# Substitutions in a nanobody against an Oenococcus oeni isochorismatase family protein

Target, the isochorismatase family protein: MSEALIVIDMQNGLEDVYQRKQLINNINKRIDQYRSKRKPLVFLQHIDENMPVFSREWSLFDDLHNQATDRYFNKYRPDSFYQTGLESFLKLNKISSIELCGAQTEYCVDTTIRAAFLSGLSNLGSKRWIFHL

Starting nanobody (VHH): QVQLVESGGGLVQAGGSLRLSCAASGRTLRILAVGWFRQAPGKERDIVAAIQRNDGYTYYADSVKGRFTISRDNAKNTVYLQMNSLKPEDTAVYYCNAQVIEYVNYRKAGSWGQGTQVTVSS

The site lies between target Gln45 and Tyr76 and consists mostly of loops, with Trp58 in a helix and Arg71 to Asn74 in a strand. At the start, binder Ala33, Phe37, Ile47, Ala50 and Gln99 surround target Phe54. CDR3 follows the target loop from Phe61 to Asn66, while CDR1 and CDR2 meet Ala68 and the strand beyond it. Numbering is sequential along each chain, not by an antibody scheme.

All structures, gains, losses and ties described here are computed, not measured. Each variant is made from and compared with the template, the best design so far.

## Asn105 to Lys

This CDR3 variant scores far below the template. Asn105 only grazes target Asp62, yet with lysine the nanobody cannot be placed reliably. A positive charge might seem suited to an acidic neighbor, and the contacts do not explain the loss.

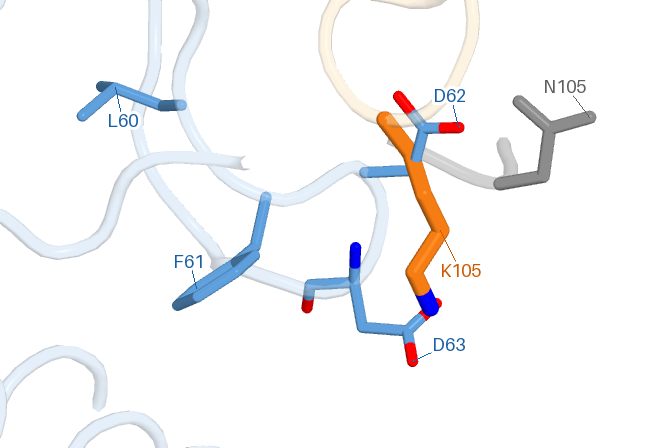
Asn105 to Lys, overlaid on the template pose, with the old side chain gray, the new one orange and target Leu60 to Asp63 blue. Only one of the repeated predictions is pictured each time, with dashes for its possible hydrogen bonds; the text follows the consensus of the predictions, so the two can differ.

## Tyr106 to Trp

Predicted affinity falls sharply with tryptophan at this CDR3 position. Tyr106 rests against target Leu64 and His65, whereas the variant has no dependable binding geometry. The larger indole may fit this loop poorly.

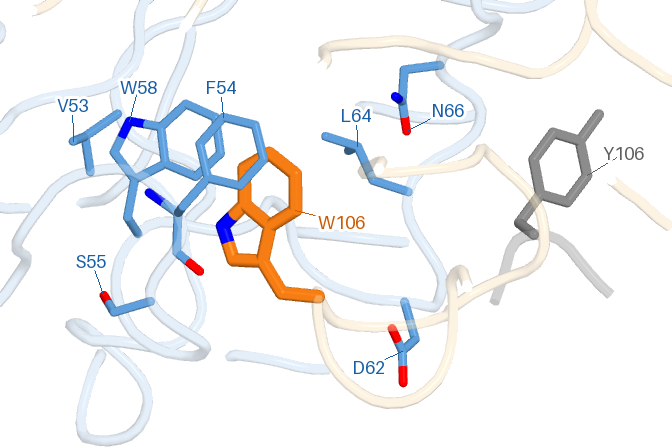
Tyr106 to Trp on the template pose, with target residues including Asp62, Leu64 and Asn66.

## Tyr106 to Ser

Serine also comes out far behind in the prediction, leaving the complex uncertain. It keeps a hydroxyl but lacks the ring that covers target Leu64 and His65. Together with tryptophan, this suggests a preference for tyrosine's size and shape.

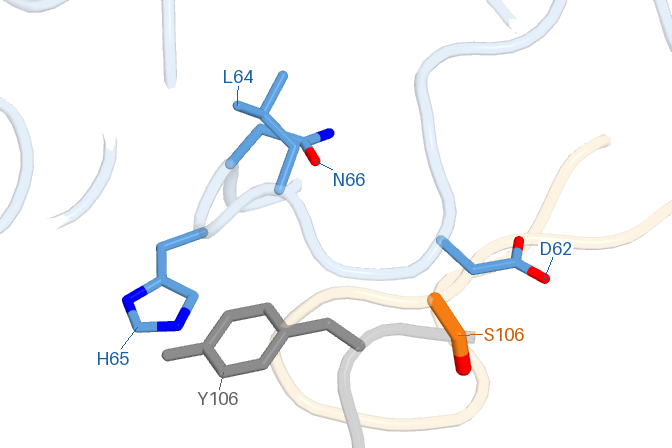
Tyr106 to Ser on the template pose, beside target Leu64, His65 and Asn66.

## Leu32 to Ile

The predicted effect of this CDR1 substitution is positive, and the variant becomes the template. Both isomers pack against target Ala68 and Tyr72. Elsewhere, binder Asn97 gains contact with target Phe54 as binder Ile47 loses it, and binder Arg53 and Tyr57 leave target Ala68 and Asn74, respectively. Branching nearer the backbone may subtly reseat the nanobody.

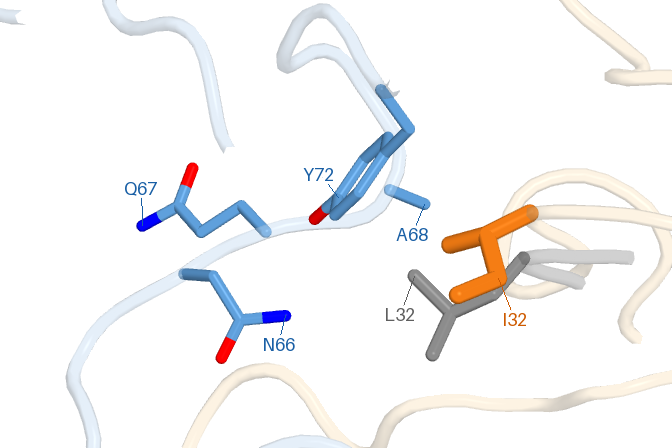
Leu32 to Ile, with target Asn66, Gln67, Ala68 and Tyr72.

## Lys108 to Ala

Predicted binding is greatly reduced by alanine here. Lys108, in CDR3, hydrogen-bonds to target Asn66 and the backbone of Phe61, Asp62 and Leu64, and also packs against Phe61 and Asp62. The variant yields no trustworthy complex, probably because a methyl group cannot replace the amine anchoring this loop.

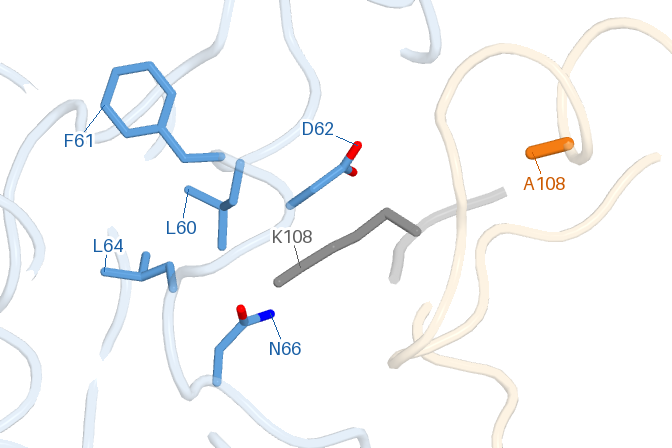
Lys108 to Ala on the template pose, with target Phe61, Asp62, Leu64 and Asn66.

## Gly35 to Lys and Tyr103 to Phe

The pair scores far below the template. Gly35 in CDR1 and Tyr103 in CDR3 only brush target Phe54 and Gln67, respectively, and the variant's placement is uncertain. Lysine could crowd the space around Phe54, but neither substitution is tested alone.

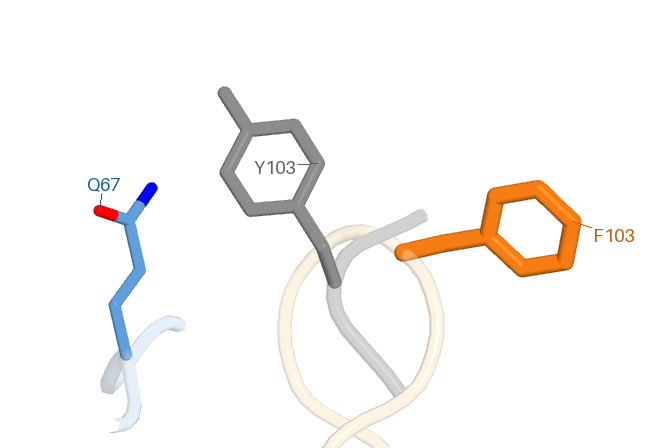
Tyr103 to Phe, with target Gln67.

## Tyr59 to Phe and Arg107 to Ala

Together these have a strongly negative predicted effect. Tyr59 in CDR2 lies against target Ile47, Val53 and Tyr76, while Arg107 in CDR3 hardly reaches target Asp62. The variant adopts no reliable pose, which could reflect the missing hydroxyl, the missing charge or both.

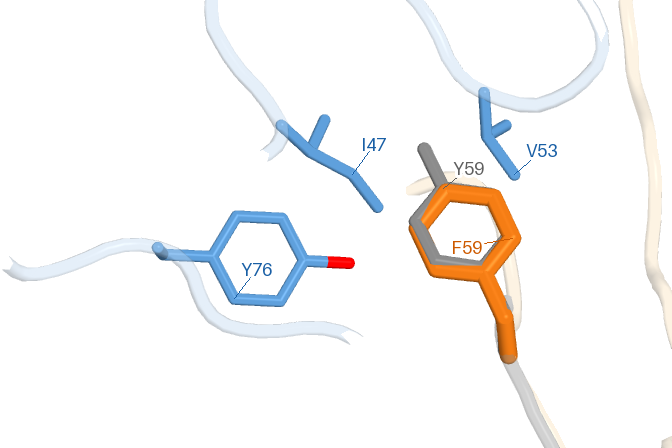
Tyr59 to Phe on the template pose, with target Ile47, Val53 and Tyr76.

## Lys108 to Phe

With phenylalanine, predicted affinity falls steeply. No convincing interface replaces lysine's hydrogen bonds to target Phe61, Asp62, Leu64 and Asn66. Since small and large nonpolar side chains both lose, this loop appears to need a long hydrogen-bond donor.

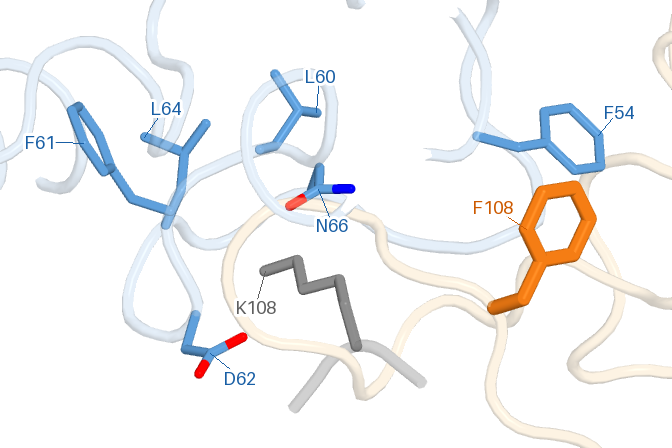
Lys108 to Phe on the template pose, with target Phe61, Asp62, Leu64 and Asn66.

## Tyr57 to Phe and Gly110 to Phe

This variant comes out ahead in the prediction, and both substitutions are carried forward. In CDR2, the ring at 57 trades target Phe73 for target Ile47 and Asn74. In CDR3, Phe110 reaches target Phe54, where glycine makes no lasting contact. Binder Ile47 also regains Phe54 and binder Gln99 hydrogen-bonds to target Ser59, while binder Tyr59 loses target Tyr76. Added aromatic packing is a plausible cause, although the two contributions are not separated.

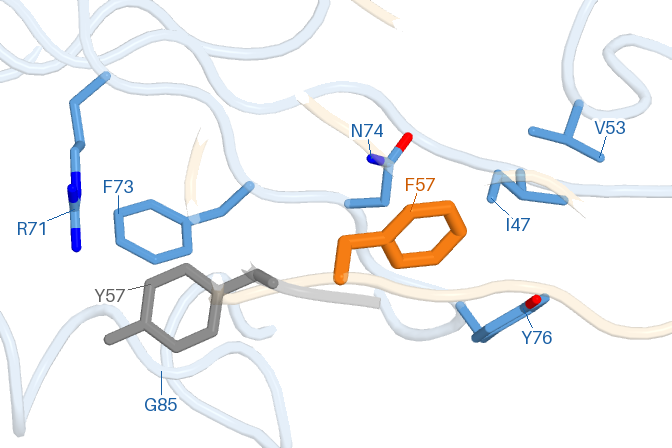
Tyr57 to Phe, with target residues including Ile47, Phe73 and Asn74.

## Tyr106 to Arg and Arg107 to Ile

Predicted binding is reduced by this pair. Arg106 keeps tyrosine's contact with target His65, Ile107 stays at the margin of target Asp62, and binder Ile101 gains target Ala68. These contacts offer no clear reason for the decline.

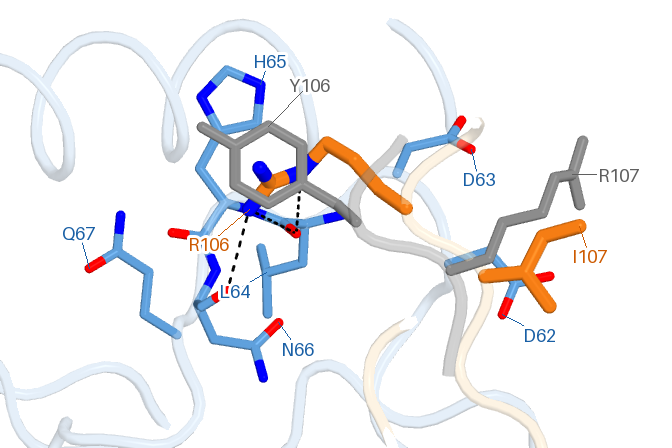
Tyr106 to Arg and Arg107 to Ile, along target Asp62 to Gln67.

## Tyr106 to Pro

The proline variant scores below the template. Packing on target His65 gives way to glancing contact with Asp62, Asp63 and Leu64. Loss of the aromatic surface probably matters, and proline may also constrain CDR3.

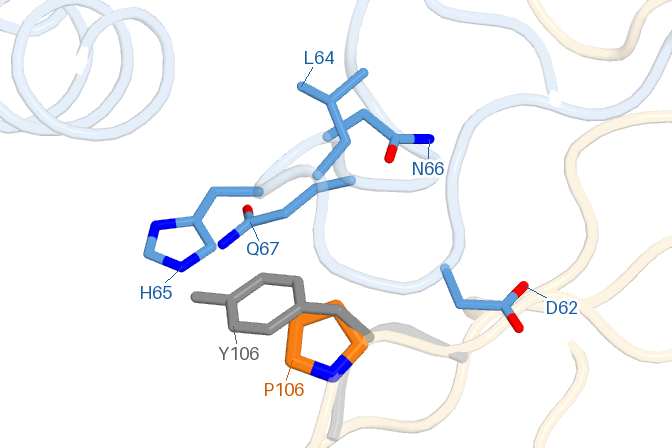
Tyr106 to Pro, with target Asp62, Leu64 and His65.

## Ile101 to Val

Predicted binding is essentially unchanged, and the template keeps Ile101. Isoleucine touches target Asn66 and Gln67, while the shorter valine reaches only Gln67. The backbone of binder Lys108 also loses its hydrogen bond to target Asp62. Neither lost interaction seems decisive here.

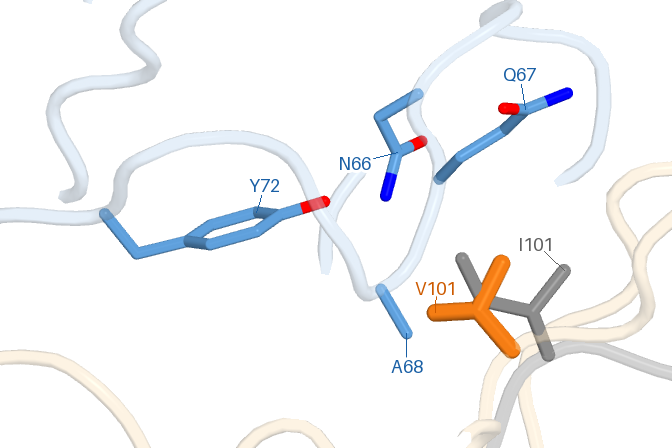
Ile101 to Val, with target Asn66, Gln67, Ala68 and Tyr72.

## Leu29 to Val

This CDR1 variant scores about level with the template and is not retained. Either side chain merely skims target Ala68, so there is probably little packing to lose.

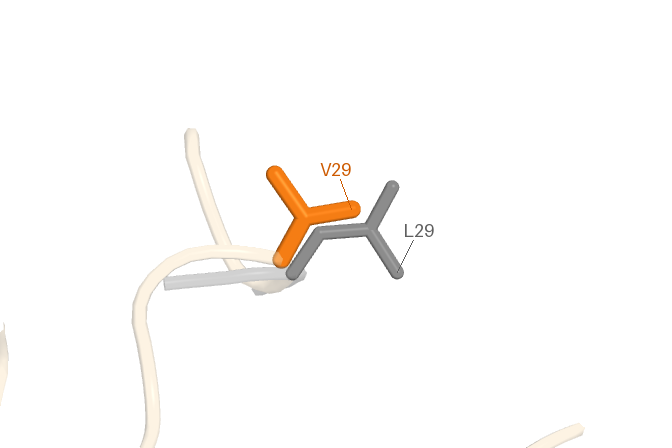
Leu29 to Val, with no target residue near enough to show.

## Tyr106 to Arg

On its own, arginine at 106 has a negative predicted effect. It still contacts target His65, so contact alone is evidently insufficient. A flexible, charged side chain may cover histidine less well than a phenol ring does. The earlier paired loss therefore need not depend on Ile107.

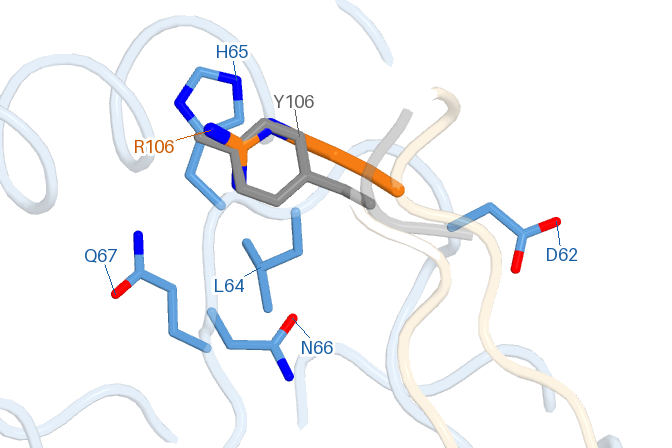
Tyr106 to Arg, with target Leu64, His65 and Asn66.

## Gln99 to Tyr

Predicted affinity rises greatly, and this CDR3 variant becomes the template. Glutamine packs against target Trp58 and hydrogen-bonds to Ser59. Tyrosine keeps those interactions, adds packing on target Phe54 and Ser59, and hydrogen-bonds to the Leu60 backbone. Binder Phe110 also gains target Trp58 and Ser59, and binder Tyr106 regains target Leu64. Tyrosine likely suits this spot because its ring joins an aromatic cluster while its hydroxyl can reach polar groups.

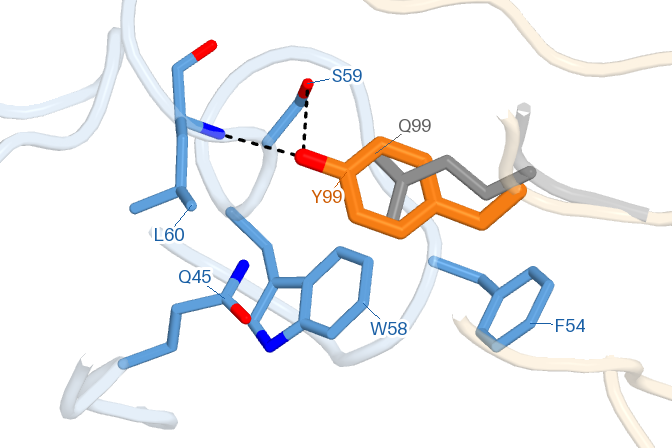
Gln99 to Tyr, with target Phe54, Trp58, Ser59 and Leu60.

## Ile31 to Val

The predicted effect is about neutral, so Ile31 stays. Both residues sit at the fringe of target Ala68, suggesting that this CDR1 side chain contributes little directly.

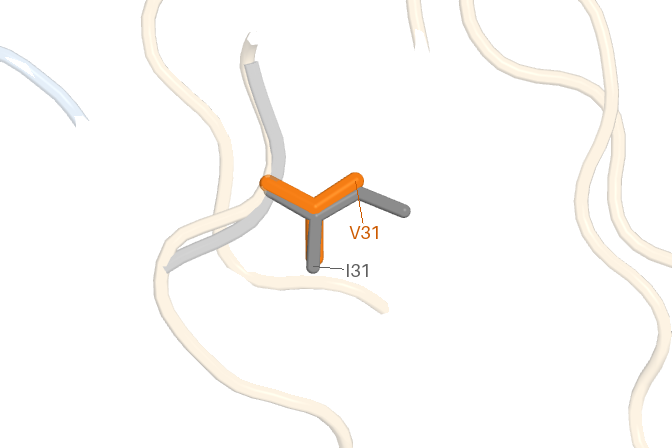
Ile31 to Val, with no target residue close enough to appear.

## Phe57 to Ser

Serine roughly ties with the template in the prediction and is not adopted. Packing on target Asn74 disappears, as does the hydrogen bond from binder Asp55 to the target Tyr72 backbone. Meanwhile, binder Asn54 bonds to the target Asp70 backbone and binder Tyr59 regains target Tyr76, which may compensate. The ring at 57 seems dispensable, which hints, without proof, that Phe110 drives the earlier paired gain.

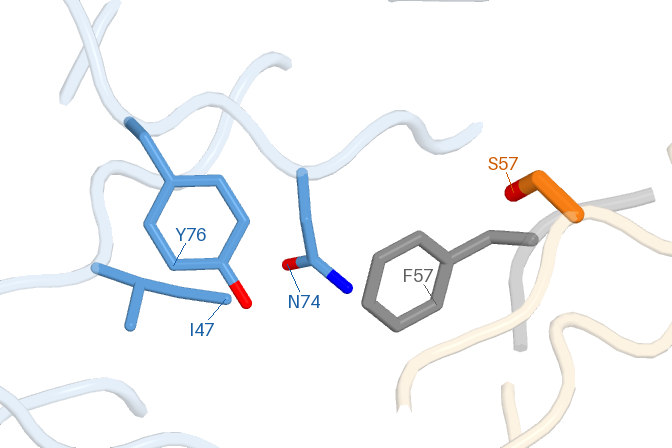
Phe57 to Ser, with target Ile47, Asn74 and Tyr76.

## The final design

The best design combines Leu32 to Ile, Tyr57 to Phe, Gln99 to Tyr and Gly110 to Phe. It scores far above the starting nanobody, and its interface is predicted with confidence.

Final sequence: QVQLVESGGGLVQAGGSLRLSCAASGRTLRIIAVGWFRQAPGKERDIVAAIQRNDGFTYYADSVKGRFTISRDNAKNTVYLQMNSLKPEDTAVYYCNAYVIEYVNYRKAFSWGQGTQVTVSS

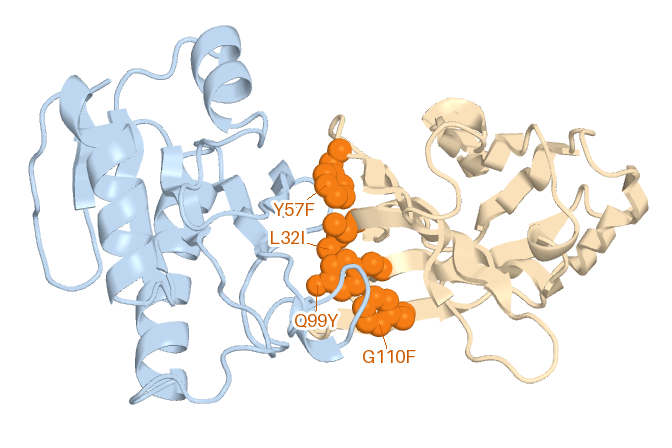
The final complex, with the target pale blue, the binder pale orange and the substituted side chains as orange spheres.

## What this target wants from a binder

The predictions favor aromatic packing around target Phe54 and Trp58. Binder Tyr99 is the clearest case, combining a ring with hydrogen bonds to target Ser59 and Leu60. Binder Phe110 shares that patch, and Ala33, Phe37, Ile47, Ala50 and Asn97 complete the enclosure of Phe54.

Along the target loop from Phe61 to Asn66, they favor lysine at binder position 108 to donate hydrogen bonds, and tyrosine at 106 to cover Leu64 and His65. Against target Ala68 and Tyr72, isoleucine is preferred to leucine at 32. Binder positions 29, 31 and 101 tolerate valine, and 57 tolerates serine, without predicted gain.

The predictions argue against nonpolar replacements for Lys108, against Trp, Ser, Pro or Arg at 106, and against lysine at 105, despite that position's slight contact. Lys35 with Phe103, and Phe59 with Ala107, are disfavored as pairs, with their individual effects unresolved.